Designing a nanobody against a DUF6504 protein

The target is a DUF6504 domain-containing protein from the Cyanobacteriota/Melainabacteria group.

Target sequence: MKVDAKIKVAVIFEKGQVLPRWFVWEDRKYDVRSINYTWSDYQGDEKITRFAVSDGSNSYELAFNSKQISWRLHKVYSSP

Its site combines strand residues, including Asn36, Tyr37, Trp39, Ser59, Glu61 and Lys75, with loop residues such as Met1, Tyr77, Ser78 and Pro80.

Starting nanobody: EVQLVESGGGLVQAGGSLRLSCVASGITISNDAMAWYRQPPGNERDWVATIRDGRTYYADSVKGRFTVSRDNAKNTLYLQMNSLEPEDTATYYCWDHDDSIWGQGTLVTVSS

Folding the sequences together gives this model.
Amino acid sequence: MKVDAKIKVAVIFEKGQVLPRWFVWEDRKYDVRSINYTWSDYQGDEKITRFAVSDGSNSYELAFNSKQISWRLHKVYSSP
Amino acid sequence: EVQLVESGGGLVQAGGSLRLSCVASGITISNDAMAWYRQPPGNERDWVATIRDGRTYYADSVKGRFTVSRDNAKNTLYLQMNSLEPEDTATYYCWDHDDSIWGQGTLVTVSS
Repeated sequence: MKVDAKIKVAVIFEKGQVLPRWFVWEDRKYDVRSINYTWSDYQGDEKITRFAVSDGSNSYELAFNSKQISWRLHKVYSSP
Repeated sequence: EVQLVESGGGLVQAGGSLRLSCVASGITISNDAMAWYRQPPGNERDWVATIRDGRTYYADSVKGRFTVSRDNAKNTLYLQMNSLEPEDTATYYCWDHDDSIWGQGTLVTVSS
């Protein structure tokens, strides 16, 4: 399900990387139990780093815009 | 009708190998982000491996033992599983991220 909503993300900075720990969407907290993998692309000249994450039940695509220093929830993948 | 159909599961002894197949019909998967998940008995579905944009990604528990690949001519996703352990026992599911569809699953049982 495509969501594309601005969110708040708690992050840890480690070895030059931004690692999401939890996020808030629609006033609910979601814990990042795992970061499955990451990839990057560009929207115009802005680098977007994307995180495939799991909270133990569902999976999410979080998008970090390093130029704006902002986060979006791009997609939610429900488990069957 | 759009379908993903997994096959190749079965009973295997620890240390053995299996190759799973996921055949797509009604869609073309050649440029899609495709993944394997597994659901151990009585547990939630866990991510195993992804192929996206010519790159492959693996869960730590399977790195070096499992290989995901794709044959575009056959519209098929594969999971080569080597050095199988009893902890790998699960129903394995194929997932297409771009079309948001799951396969029916194939059972892998690893005995000690």

Numbering is sequential along each chain and follows no antibody scheme. At the outset, binder Trp47, Thr50 and Tyr57 gather around target Tyr37, while binder Arg52 rests on target Trp39 and binder Trp95 on target Tyr77. Each mutant is made from, and compared with, the incumbent, the best design so far. All structures and changes in binding are computed predictions, unchecked by measurement.

1. Q: What do R52T/H97F, in CDR2 and CDR3, do? A: Computed binding goes down sharply. Binder Arg52 starts against target Trp39, while His97 only grazes target Tyr37 and Tyr77. The mutant has no reliable pose, so its contacts are unknown, and the starting design stays.

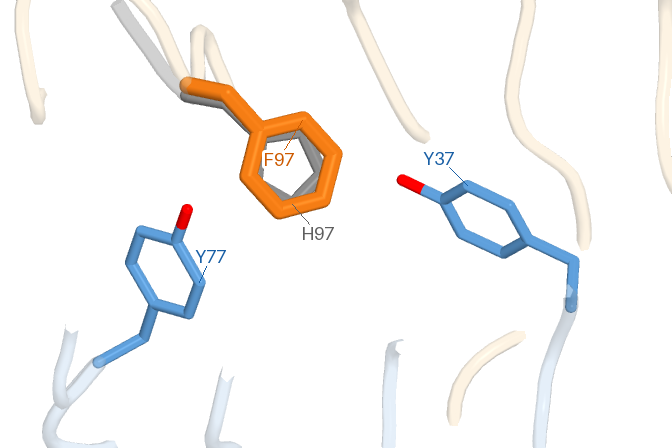
H97F overlaid on the earlier pose, with the old side chain gray, the new one orange, and target Tyr37 and Tyr77 blue. Each close-up shows one of several predicted models, with close polar atoms joined by dashes; some don't hold up in repeat predictions, and the text doesn't count them.

2. Q: How does H97I/S100D, within CDR3, fare? A: It is computed to be favorable and becomes the incumbent. Ile97 settles against target Tyr77, which histidine only brushes, and Asp100 reaches the same residue where serine has no steady partner. The binder's framework Tyr37 also gains a hydrogen bond to target Ser59. Better coverage of the Tyr77 ring may explain the gain, though neither swap is isolated.

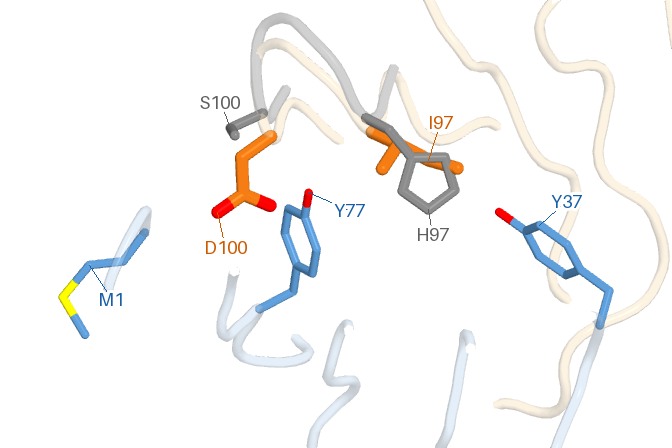
H97I/S100D beside target Met1, Tyr37 and Tyr77.

3. Q: What about Y57F/D100L, in CDR2 and CDR3? A: The pair is computed to be strongly unfavorable. It strips the hydroxyl from the ring lying on target Tyr37 and the charge from the residue beside target Tyr77. Either polar group could matter, but no dependable complex emerges to show which.

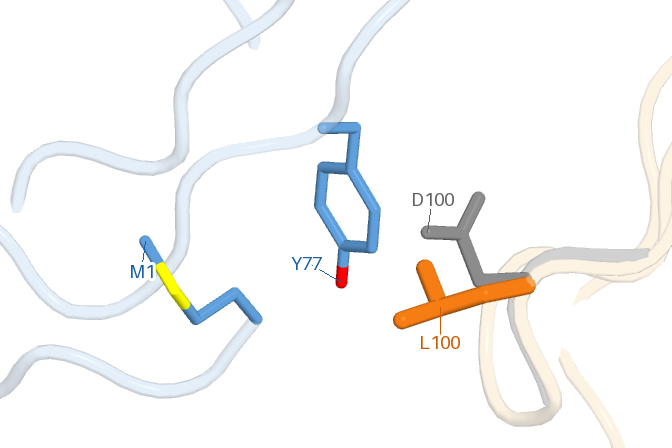
D100L overlaid on the earlier pose, with target Met1 and Tyr77.

4. Q: And R52W/D98I, making two charged loop residues hydrophobic? A: Computed binding drops steeply, with no trustworthy pose. In the incumbent, Arg52 hydrogen-bonds to target Tyr37 and lies on Trp39, whereas Asp98 scarcely reaches target Lys75. A rigid indole may be unable to copy arginine's two roles.

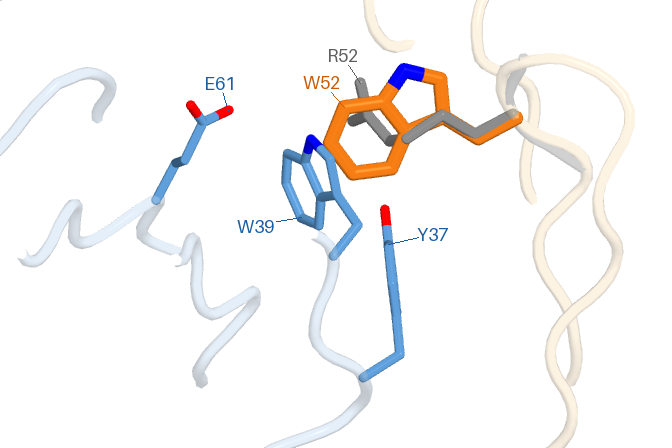
R52W overlaid on the earlier pose, with target Tyr37, Trp39 and Glu61.

5. Q: What follows from S30K/I97H, in CDR1 and CDR3? A: Computed binding goes down. Binder position 30 has no steady contact before or after. His97 still lies against target Tyr77 and even adds a hydrogen bond to it, suggesting that a nonpolar side chain is worth more here than that bond.

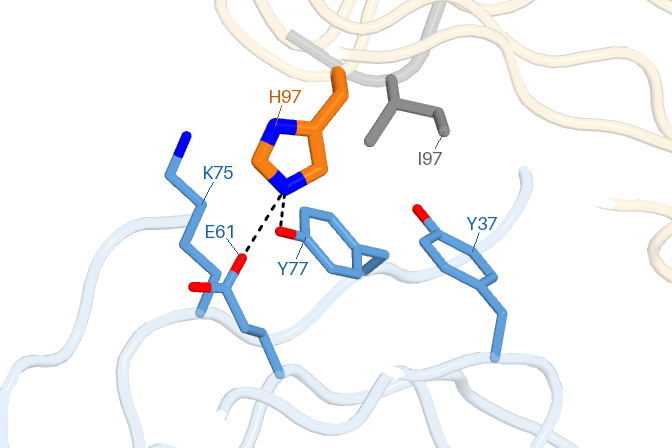
I97H among target Tyr37, Glu61, Lys75 and Tyr77.

6. Q: Where does D32N/W95F, also in CDR1 and CDR3, lead? A: Computed binding goes up greatly, making this the incumbent. Position 32 remains without steady contact, and Phe95 meets target Tyr77 as tryptophan does. Elsewhere, binder Arg52 gains a salt bridge to target Glu61, and the Ile97 backbone a hydrogen bond to target Lys75. Binder Asp100 leaves target Tyr77 and hydrogen-bonds to target Met1 and Ser78. The smaller ring may let the loops seat better, although D32N could contribute.

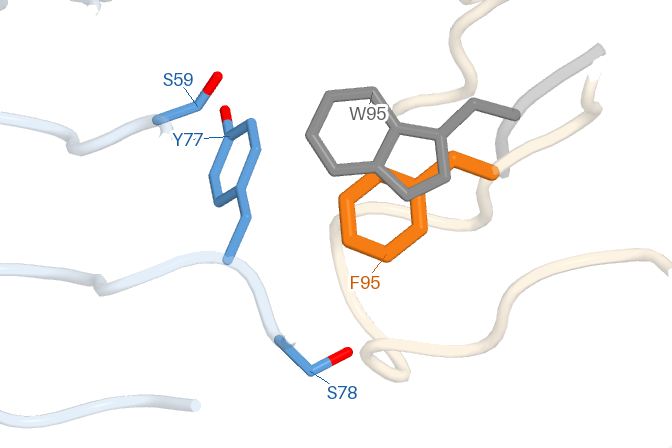
W95F beside target Ser59, Tyr77 and Ser78.

7. Q: What happens with Y57I/I97L? A: The mutant is computed to be very unfavorable and cannot be placed with confidence. It removes the aromatic ring facing target Tyr37 and moves the branch point of the side chain on target Tyr77. Both replacements are hydrophobic, so shape may be the problem.

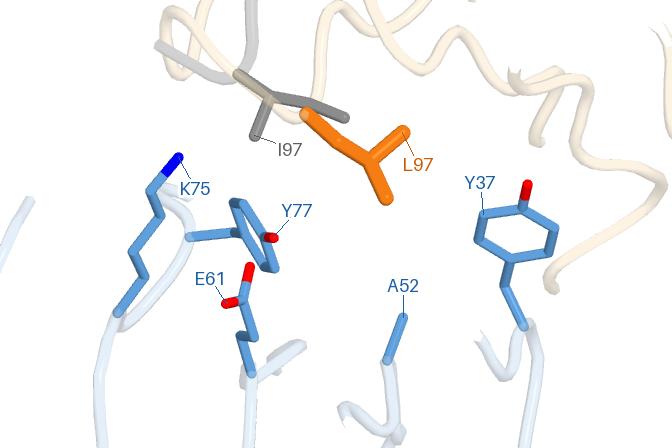
I97L among target Tyr37, Ala52, Glu61, Lys75 and Tyr77.

8. Q: How do the size-preserving swaps T50V/I97L behave? A: Computed binding falls a long way. Val50 in CDR2 still touches target Tyr37, and Leu97 keeps the contacts with target Lys75 and Tyr77. Yet two hydrogen bonds vanish: binder Tyr37 to target Ser59, and binder Arg52 to target Tyr37. Small local changes seem to disturb the fit elsewhere.

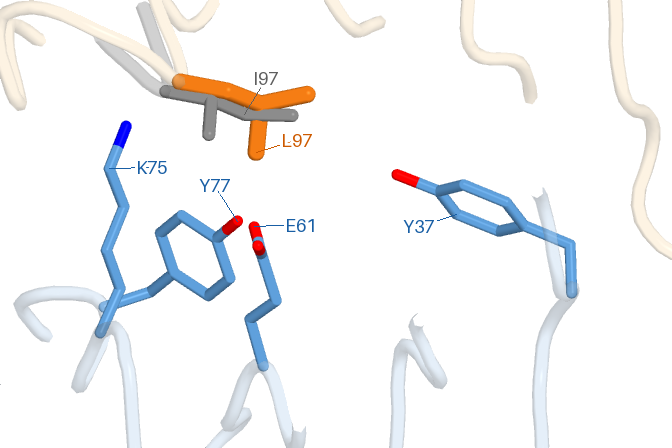
I97L among target Tyr37, Glu61, Lys75 and Tyr77.

9. Q: What if I97H/D100S restores two starting residues? A: This is computed to be highly unfavorable. His97 stays on target Tyr77 but loses the backbone bond to Lys75, and Ser100 holds target Met1 but releases Ser78. Binder Arg52 loses its salt bridge and hydrogen bond, and the bond to target Ser59 goes too. The CDR3 pair appears to support a wider polar network.

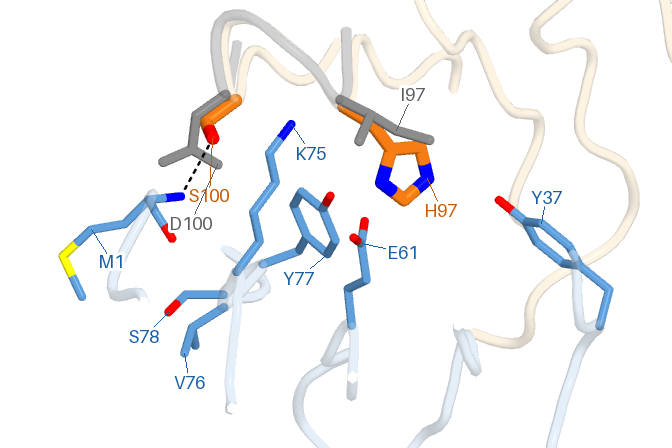
I97H/D100S with target Met1, Tyr37, Glu61, Lys75, Tyr77 and Ser78.

10. Q: What comes of Y57V/D100E? A: Computed binding goes far down, leaving no credible pose. Valine offers target Tyr37 much less surface than tyrosine. Glutamate keeps the charge, but its extra carbon might misplace the hydrogen bonds to target Met1 and Ser78.

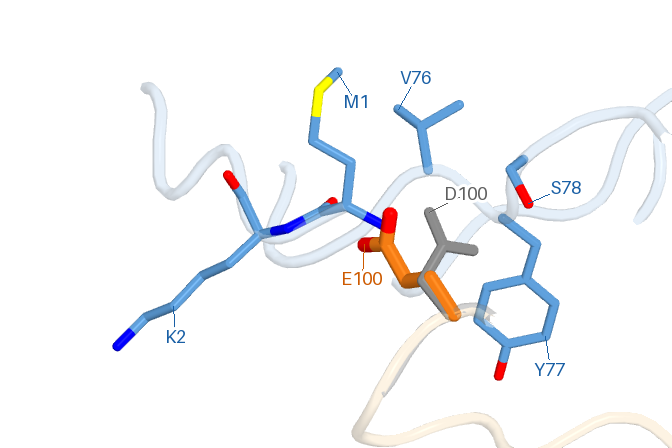
D100E overlaid on the earlier pose, with target Met1, Tyr77 and Ser78.

11. Q: And Y57D/F95S, trading rings for small polar groups? A: The trade is computed to be strongly unfavorable, and the binding geometry is unresolved. The incumbent's rings cover target Tyr37 and Tyr77, broad surfaces that aspartate and serine probably cannot bury.

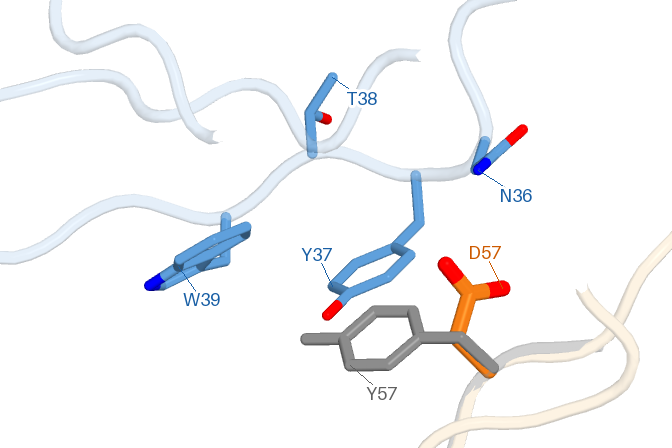
Y57D overlaid on the earlier pose, with target Asn36, Tyr37, Thr38 and Trp39.

12. Q: How does the double reversion F95W/D100S turn out? A: Computed binding drops heavily, without a reliable complex. Tryptophan returns bulk beside target Tyr77, while serine lacks the carboxylate of the residue that engages target Ser78. Either could unsettle CDR3.

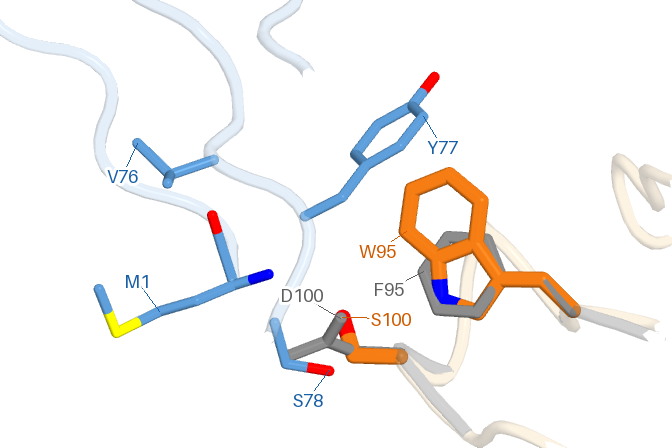
F95W/D100S overlaid on the earlier pose, with target Met1, Val76, Tyr77 and Ser78.

13. Q: What is the effect of R52Y/D100A? A: It is computed to be very unfavorable, and no convincing pose appears. Tyrosine cannot reproduce arginine's salt bridge to target Glu61, and alanine's side chain cannot hydrogen-bond to target Met1 or Ser78. Two polar anchors are probably lost together.

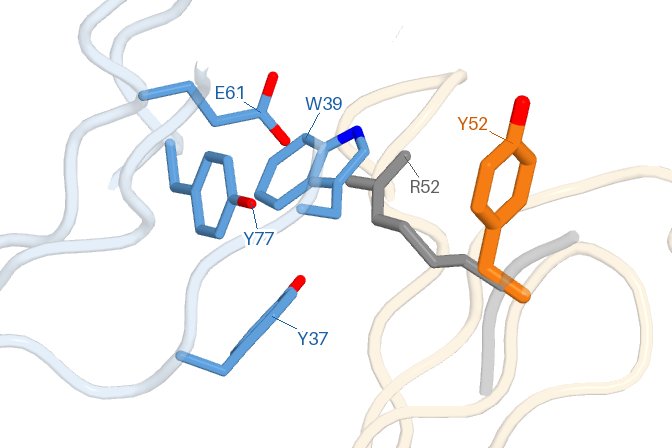
R52Y overlaid on the earlier pose, with target Tyr37, Trp39 and Glu61.

14. Q: What does F95W/I97T do to CDR3? A: Computed binding goes down markedly. Trp95 still meets target Tyr77, but the smaller, more polar Thr97 only skims target Lys75 and Tyr77. The bridge from binder Arg52 to target Glu61 disappears, as do Asp100's bonds to target Ser78, again suggesting that fit here governs neighboring contacts.

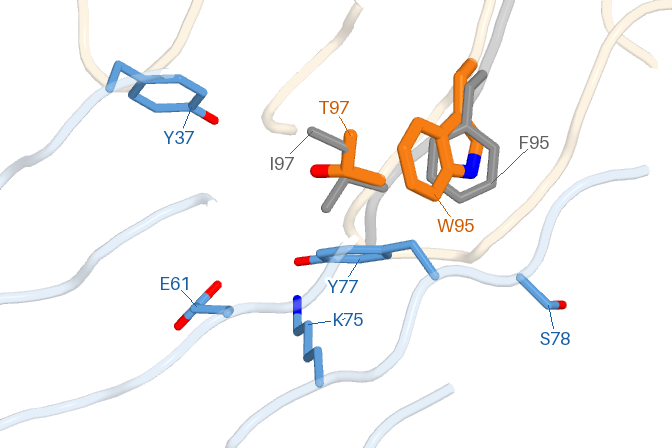
F95W/I97T with target Tyr37, Glu61, Lys75, Tyr77 and Ser78.

15. Q: How about two valines, R52V/D98V? A: They are computed to be highly unfavorable, with the pose left uncertain. In this incumbent, Arg52 and Asp98 form salt bridges with target Glu61 and Lys75 respectively. Valine can replace neither, which plausibly explains the loss.

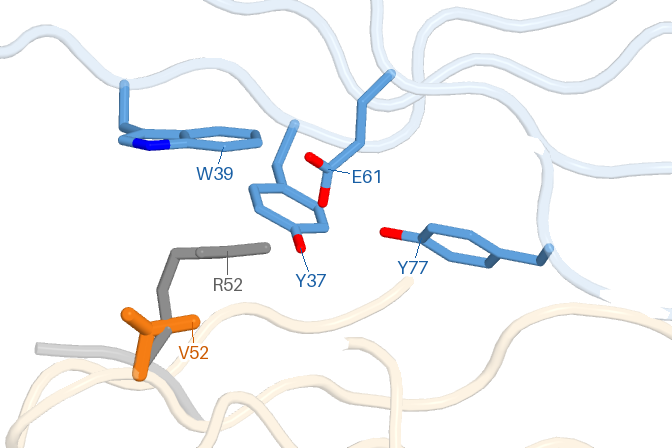
R52V overlaid on the earlier pose, with target Tyr37, Trp39 and Glu61.

16. Q: Which way does R52L/F95Y go? A: Computed binding falls sharply, and the mutant finds no dependable placement. Leucine might cover target Trp39 but lacks arginine's polar tip for target Tyr37 and Glu61. Tyr95 adds a hydroxyl near target Tyr77, whose separate effect is unknown.

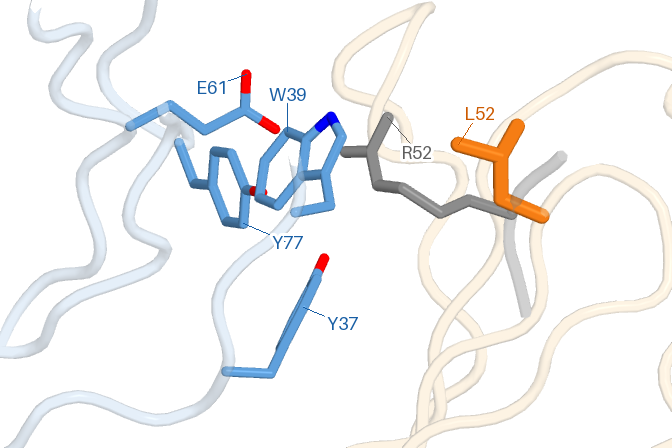
R52L overlaid on the earlier pose, with target Tyr37, Trp39, Glu61 and Tyr77.

17. Q: What do the flexible side chains of R52M/F95M bring? A: The result is computed to be strongly unfavorable, with no clear pose. Methionine has much of arginine's reach but no charge for target Glu61, and it offers target Tyr77 no ring. Flexibility apparently does not compensate.

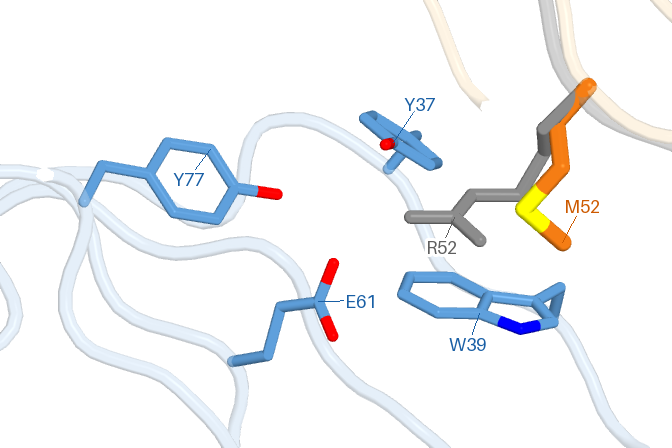
R52M overlaid on the earlier pose, with target Tyr37, Trp39, Glu61 and Tyr77.

18. Q: What if Y57W/F95S enlarges one ring and removes another? A: Computed binding goes down steeply, and the new contacts cannot be established. Tryptophan may crowd target Tyr37 where tyrosine fits, or serine may leave target Tyr77 uncovered.

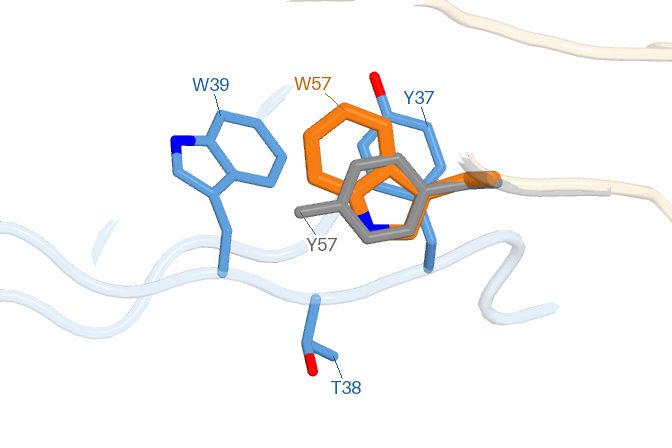
Y57W overlaid on the earlier pose, with target Tyr37, Thr38 and Trp39.

The best design overall is mutant 6, which carries D32N/W95F/H97I/S100D. Its interface is modelled with confidence, and its computed binding is far better than that of the start.

Final nanobody: EVQLVESGGGLVQAGGSLRLSCVASGITISNNAMAWYRQPPGNERDWVATIRDGRTYYADSVKGRFTVSRDNAKNTLYLQMNSLEPEDTATYYCFDIDDDIWGQGTLVTVSS

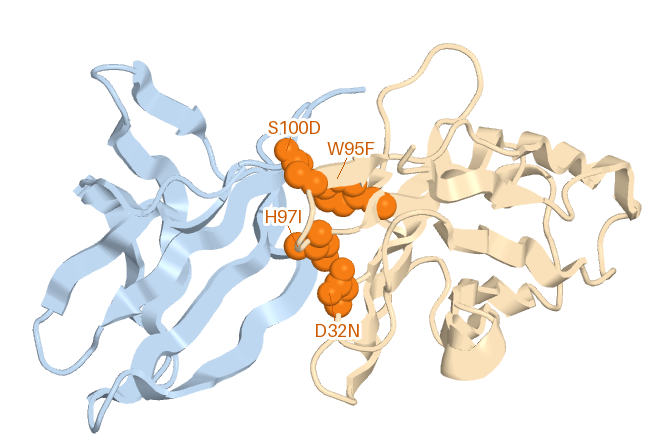
The final complex, with the target pale blue, the binder pale orange and side chains that differ from the start as orange spheres.

The predictions favor a binder that covers two target tyrosines and surrounds them with polar contacts. Target Tyr37 takes binder Trp47, Thr50 and Tyr57, while target Tyr77 takes a modest aromatic ring at binder position 95 and a branched nonpolar isoleucine at 97. Binder Arg52 supplies length for target Trp39, a hydrogen bond for target Tyr37 and positive charge for target Glu61. Short acidic side chains suit binder position 98, opposite target Lys75, and position 100, opposite target Met1 and Ser78. In the binder's framework, Tyr37 bonds to target Ser59, Trp102 bonds to target Ser78, and both Arg45 and Trp102 rest on target Pro80.

The predictions disfavor every mutant that replaces binder Arg52 or Tyr57, and every one that gives up Phe95, Ile97 or Asp100 once it is in place. Because the swaps come in pairs, these single-position preferences remain inferences. Together they argue against exchanging charged anchors for hydrophobic side chains, and against assuming that a similar size or an extra hydrogen bond means a better fit.